# Nanobody replacements at the interface with archaeal elongation factor 1-beta

The target is elongation factor 1-beta from Archaea: MGEFVALIDVVPEDIDVDFEDFVSKLKNVLPDNVVIEHYEIKPVAFGLKKARVRVRYPEEWGGTDRVEELLGQVEGIQGIEGIAFSKA

The starting nanobody, numbered sequentially along its chain, is: ELQLVESGGGLVQAGGSLTVSCAASGFTGRIERQGWSRQAPGKERELVAMITDMVLLKYADTVEGRFTISRDNAKNTLYLQMNSLKPEDTAMYYCVAASTRDTPGGPLFRVYWGQGTQVTVSG

Computed backbone of the complex, before any changes:
Amino acid sequence: MGEFVALIDVVPEDIDVDFEDFVSKLKNVLPDNVVIEHYEIKPVAFGLKKARVRVRYPEEWGGTDRVEELLGQVEGIQGIEGIAFSKA
Amino acid sequence: ELQLVESGGGLVQAGGSLTVSCAASGFTGRIERQGWSRQAPGKERELVAMITDMVLLKYADTVEGRFTISRDNAKNTLYLQMNSLKPEDTAMYYCVAASTRDTPGGPLFRVYWGQGTQVTVSG
């Protein structure tokens, strides 16, 4: 069964965020078949930063909407956006 | 789409004052933060001042006490009053805003930049 890999940007509400802890919380809301493989911290503006996460998930889910909905369960997020996805 | 248009830049002597303005249009979402960033030649952009919708203000250390950010909600216009200007303040001044908007696909967070207005402080 195939998988997709997506890039999803997640913007926390606060400026001074511990991103190891933040990404750990993102991982905790995901089922076993949805895996954050990697993340990068990117500057945004106003001292805000975001996590650009690379996520592997089942191909039958299609686009990134279901993954975004799960990630949105984490408190303290002001934006979630699927950037791209492709077959792994 | 939020559009930001700066005006009021120009040439001013050291010790002088200048006000730059930023008119916002074309958007009905919620603006979380607005502010001013500047970029001097050969340098990276630097956040100079910001204001949130809760009227919390923050300034770069290099301008605190000299610059004042304010907003006219009726005109949807952000201002930066710059006093006691120094040659080091010479830069392109950009208006910047961060907004959120609820959509059927979830909350969207966007950053918008103006095209900038040049401030040159001589002598």

All structures and binding effects described here are computed, and none is measured.

## The surface around target F46 and Q78

The first step makes the replacement R33I in the binder's CDR1. With this variant, binding is expected to decrease sharply relative to the starting design, which serves as the template. Binder R33 lies against target F46 and L48, whereas the variant cannot be placed reliably on the target. Arginine's long hydrocarbon stem and flat guanidinium group may cover these residues in a way that isoleucine cannot.

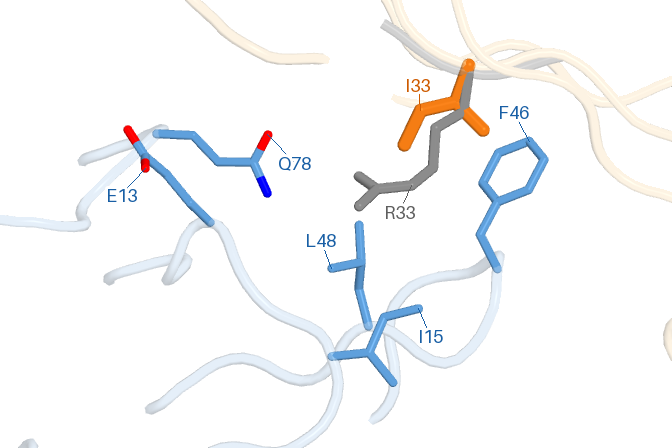
R33I, laid onto the earlier design's pose near target E13, F46 and L48, with the old side chain gray, the new one orange and target residues blue. These views use one predicted model apiece and draw its polar contacts as dashes; the discussion ignores those that don't recur across predictions.

The next step is T100L in CDR3, and its predicted effect is much weaker binding. Binder T100 only grazes target Q78, and the variant has no dependable docking geometry. So marginal a contact does not explain the size of the loss.

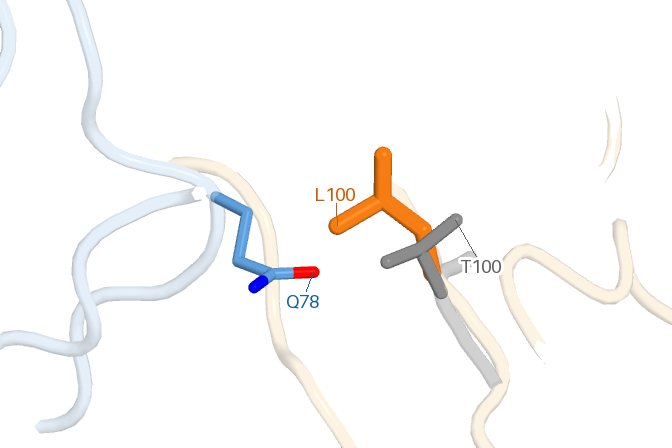
T100L beside target Q78.

Back in CDR1, the R33V variant is predicted to bind far more weakly than the template. No trustworthy complex emerges. Valine is smaller still than isoleucine, and probably lacks the reach with which arginine spans target F46 and L48.

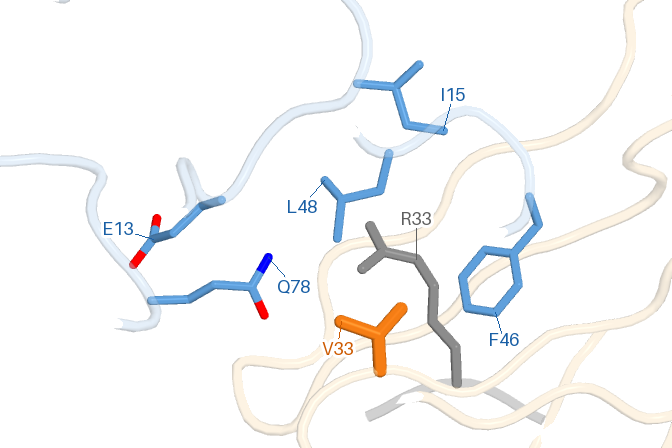
R33V near target E13, F46 and L48.

For R33Y, modelled binding strength seems far lower than for the template. An aromatic ring could in principle stack on target F46, yet the bound arrangement is again uncertain. Bulk alone appears insufficient, which suggests a role for arginine's flexibility or polar tip.

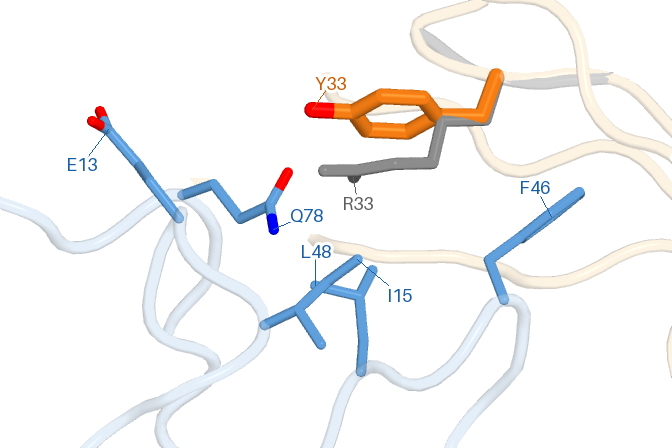
R33Y, laid onto the earlier design's pose near target E13, F46 and L48.

The following step pairs M50I in CDR2 with A98L in CDR3. Benchmarked against the template, the variant ranks far lower for predicted binding. Both original residues rest on target F46, as do binder L47 and V96. Added branching and bulk may crowd the space around this ring, but the variant has no reliable placement, and the effects of the two replacements cannot be separated.

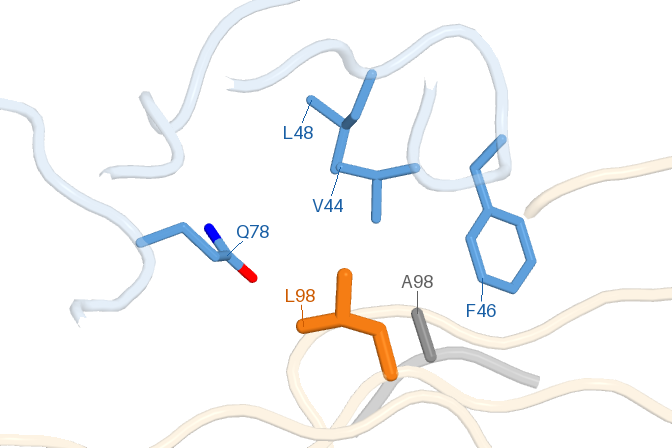
A98L among target V44, F46, L48 and Q78.

When M50K is combined with P107Y in CDR3, computed binding goes down steeply. In the template, binder M50 meets target F46, while P107 skims target Q78, G79 and I80; the variant yields no convincing complex. A charge beside the phenyl ring could be responsible, as could a large side chain in place of a loop-stiffening proline. The starting design remains the template.

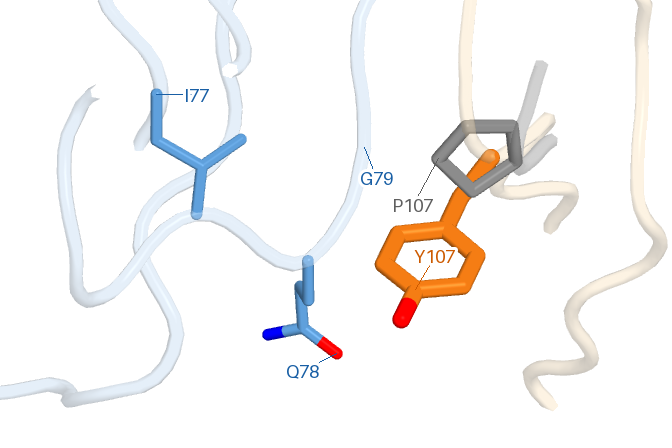
P107Y beside target I77, Q78 and G79.

## The acidic patches at target D65 and E13

Once G105S is introduced into CDR3, binding is expected to increase relative to the template. Binder G105 hardly reaches target E68, whereas serine hydrogen-bonds to it and sits against target D65. A small, neutral hydrogen-bond donor plausibly suits this acidic helix, and may also restrain the loop more than glycine does. G105S is carried forward.

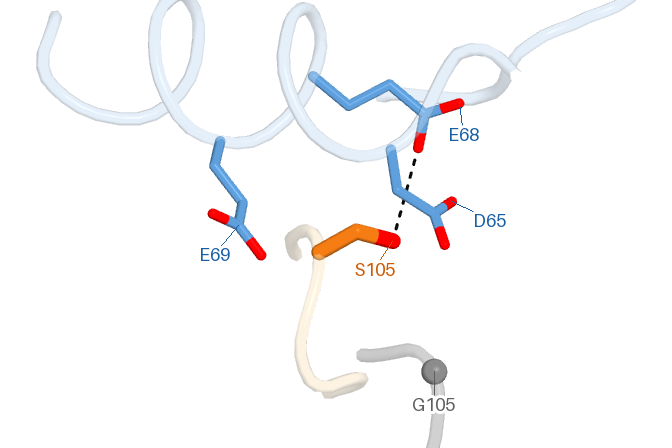
G105S near target D65, E68 and E69, with the old binder laid onto the new pose.

The next step makes S105E and L108F in CDR3, with the expected effect that binding gets weaker. Binder E105 still touches target D65, but brings a like charge close to it and loses the hydrogen bond to target E68. Binder F108 lies on target E81 as leucine does, and binder P107 gains contact with target I77. Charge repulsion is the readiest explanation, although a cost from L108F cannot be excluded.

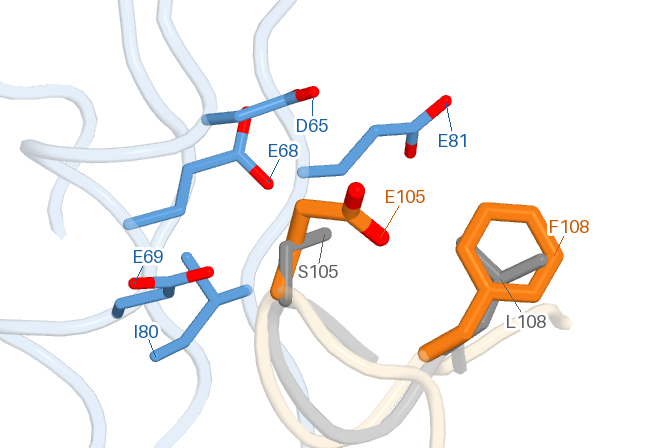
S105E and L108F with target D65, E68, I80 and E81.

In CDR2, the T52R variant is predicted to bind more tightly than the template. Threonine makes no persistent contact, while arginine just reaches target E13 and D14. These light touches explain little by themselves, but attraction between a positive side chain and an acidic loop can act at a distance. T52R joins G105S in the template.

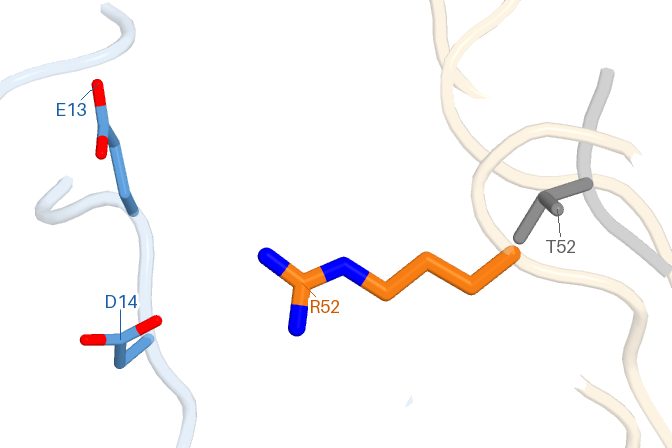
T52R beside target E13 and D14.

With S105N, modelled binding strength seems about level with the template. Asparagine lies against target D65 and E68, and the hydrogen bond moves from E68 to D65. One neutral donor apparently substitutes for another, and the template keeps serine.

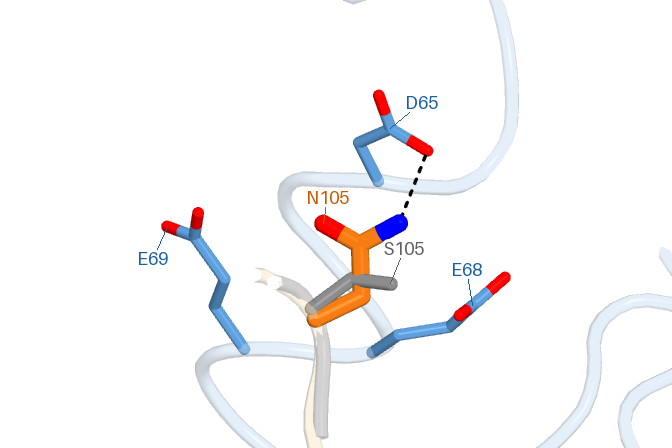
S105N near target D65, E68 and E69.

## The backbone at target I80 and E13, and the F46 loop

The P107A variant, compared with the template, ranks lower for predicted binding. In the current template, binder P107 rests on target Q78 and forms a main-chain hydrogen bond with the backbone of target I80. Alanine preserves the bond but loses the Q78 contact. The proline ring therefore seems to contribute packing, and perhaps rigidity as well.

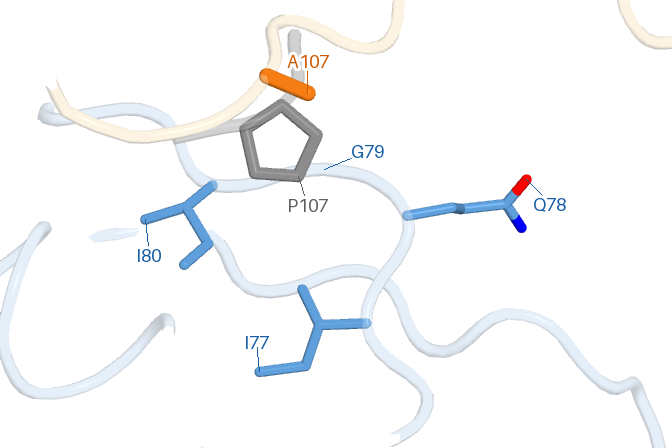
P107A alongside target I77, Q78, G79 and I80.

When R33I and Q34T are made together in CDR1, computed binding goes down. In this template, binder R33 hydrogen-bonds to the backbone of target E13 as well as covering F46 and L48. Isoleucine retains only the F46 contact, although binder R52 now bonds to the E13 backbone. Binder position 34 merely brushes target F46 with either side chain, so the visible losses lie at position 33.

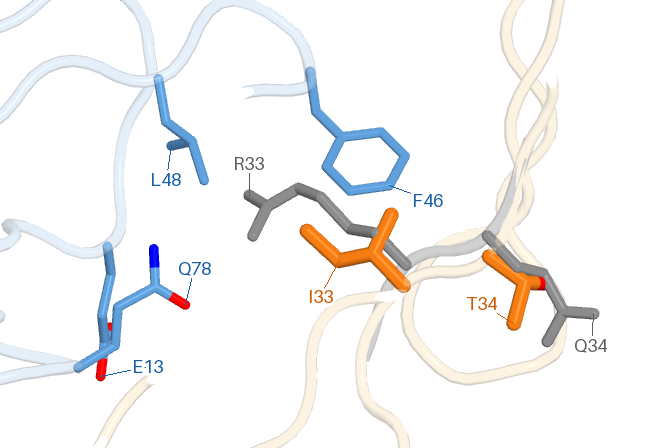
R33I and Q34T near target E13, F46 and L48.

Once R33I is considered alone on the same template, binding is again expected to decrease. Its contacts with target L48 and E13 disappear as before, and the bond from binder R52 to E13 does not make up the difference. Q34T is thus unnecessary for the decline. The penalty is milder than in the starting design, possibly because S105 and R52 help hold the complex in place.

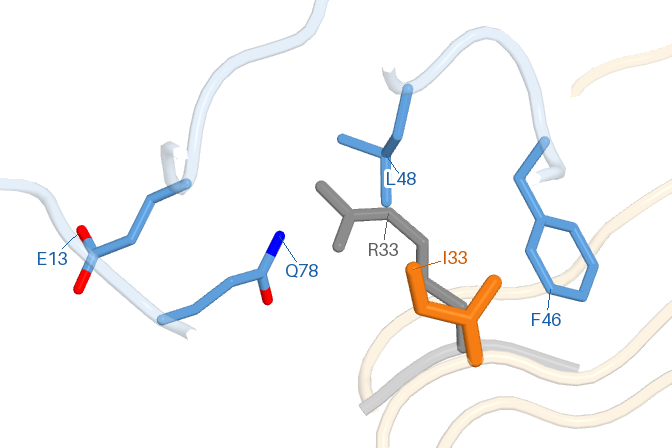
R33I with target E13, F46, L48 and Q78.

The predicted effect of M50G in CDR2 is that binding gets neither appreciably stronger nor weaker. Glycine gives up methionine's contact with target F46, which therefore appears dispensable in this template. The earlier losses involving position 50 may instead reflect the incoming side chains, the accompanying replacements or a less tolerant template. M50 is retained.

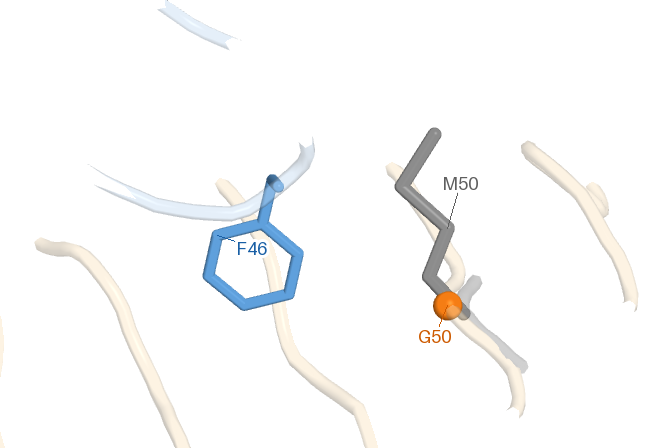
M50G beside target F46.

## CDR3 along the target's strands

The next step combines L108R and R110L, and the variant is predicted to bind more tightly than the template. Binder R110 surrenders its salt bridge to target E81, and the leucine there finds no lasting partner. Binder R108, however, keeps the former leucine's contact with E81, forms a salt bridge with target E68 and hydrogen-bonds to the backbone of target I80. An arginine that engages both helix and strand plausibly outweighs the lost bridge, though neither replacement is tested alone. Both enter the template.

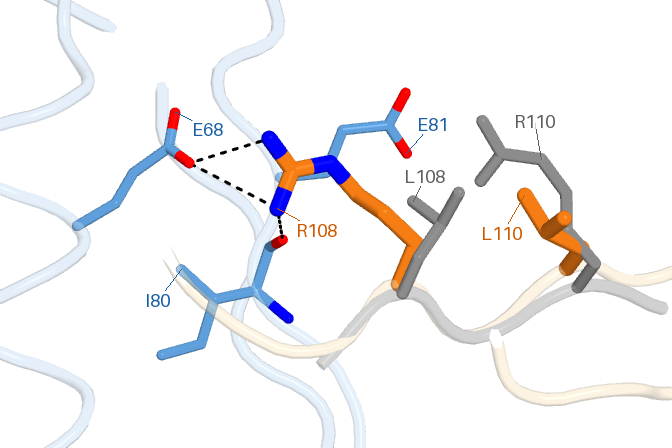
L108R and R110L with target E68, I80 and E81.

For S105G together with F109Y, modelled binding strength seems lower than for the template. Glycine loses the contact with target D65 and the hydrogen bond to E68, while tyrosine touches the same target residues as phenylalanine: V11, V44, L48 and Q78. Binder R52 gains a salt bridge to target D14 and a bond to the E13 backbone, without offsetting the loss. The earlier G105S step points to the missing serine, but a hydroxyl in this largely nonpolar patch may also carry a cost.

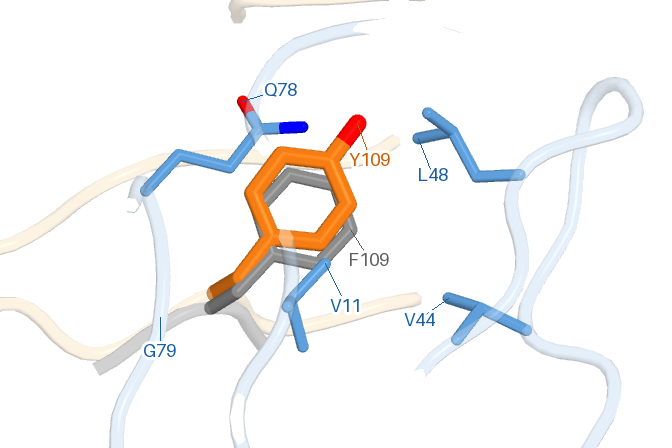
F109Y among target V11, V44, L48 and Q78.

Another CDR3 step pairs P107M with F109W. Set against the template, this variant ranks far lower for predicted binding. Its position on the target is unresolved, so any explanation rests on the template's contacts. Methionine removes the proline ring from beside target Q78, and tryptophan may be too large for the patch at target V11, V44 and L48. Either or both could be responsible, and neither is kept.

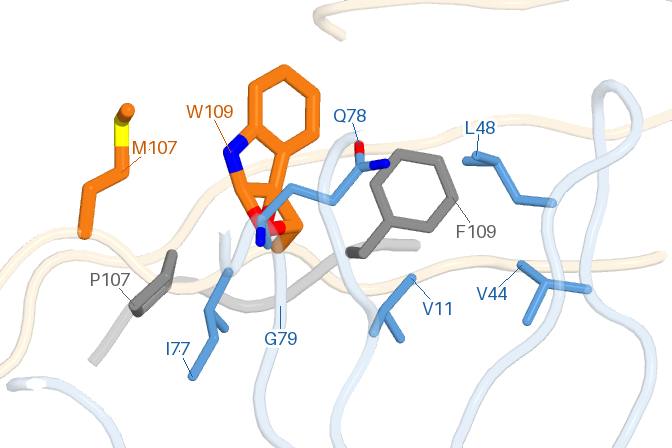
P107M and F109W with target V11, V44, L48, I77 and Q78.

## The interface as a whole

The best design in the series carries T52R, G105S, L108R and R110L. It is predicted to bind far better than the starting design, and its interface is modelled with confidence.

Its sequence is: ELQLVESGGGLVQAGGSLTVSCAASGFTGRIERQGWSRQAPGKERELVAMIRDMVLLKYADTVEGRFTISRDNAKNTLYLQMNSLKPEDTAMYYCVAASTRDTPSGPRFLVYWGQGTQVTVSG

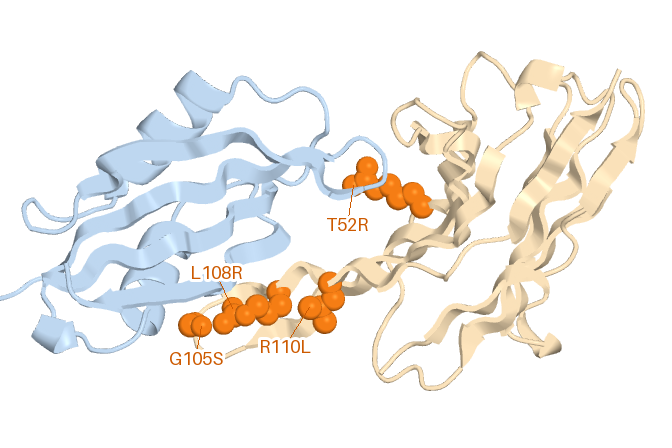
The whole final complex, with the target pale blue, the binder pale orange and the side chains that differ from the start as orange spheres.

The predictions favor a binder that surrounds target F46 with its own R33, L47, M50, V96 and A98, while binder V111 covers target A45 and binder F109 occupies the patch at target V11, V44, L48 and Q78. Position 33 prefers arginine, which combines long-reaching packing with a hydrogen bond to the target backbone, over every alternative tried. The side chain at position 50 seems optional.

Around this core, the predictions favor complementing the target's acidic surface. Binder position 105 suits a small neutral donor, serine or asparagine, and position 107 suits proline. Arginine is favored at position 52, near target E13 and D14, and at position 108, near target E68 and E81, at least when paired with L110.

The same predictions argue against isoleucine, valine or tyrosine at binder position 33, leucine at 100, glycine at 105 and alanine at 107. With less certainty, because these replacements occur only in pairs, they also discourage a negative charge at 105 and larger side chains at 98, 107 and 109.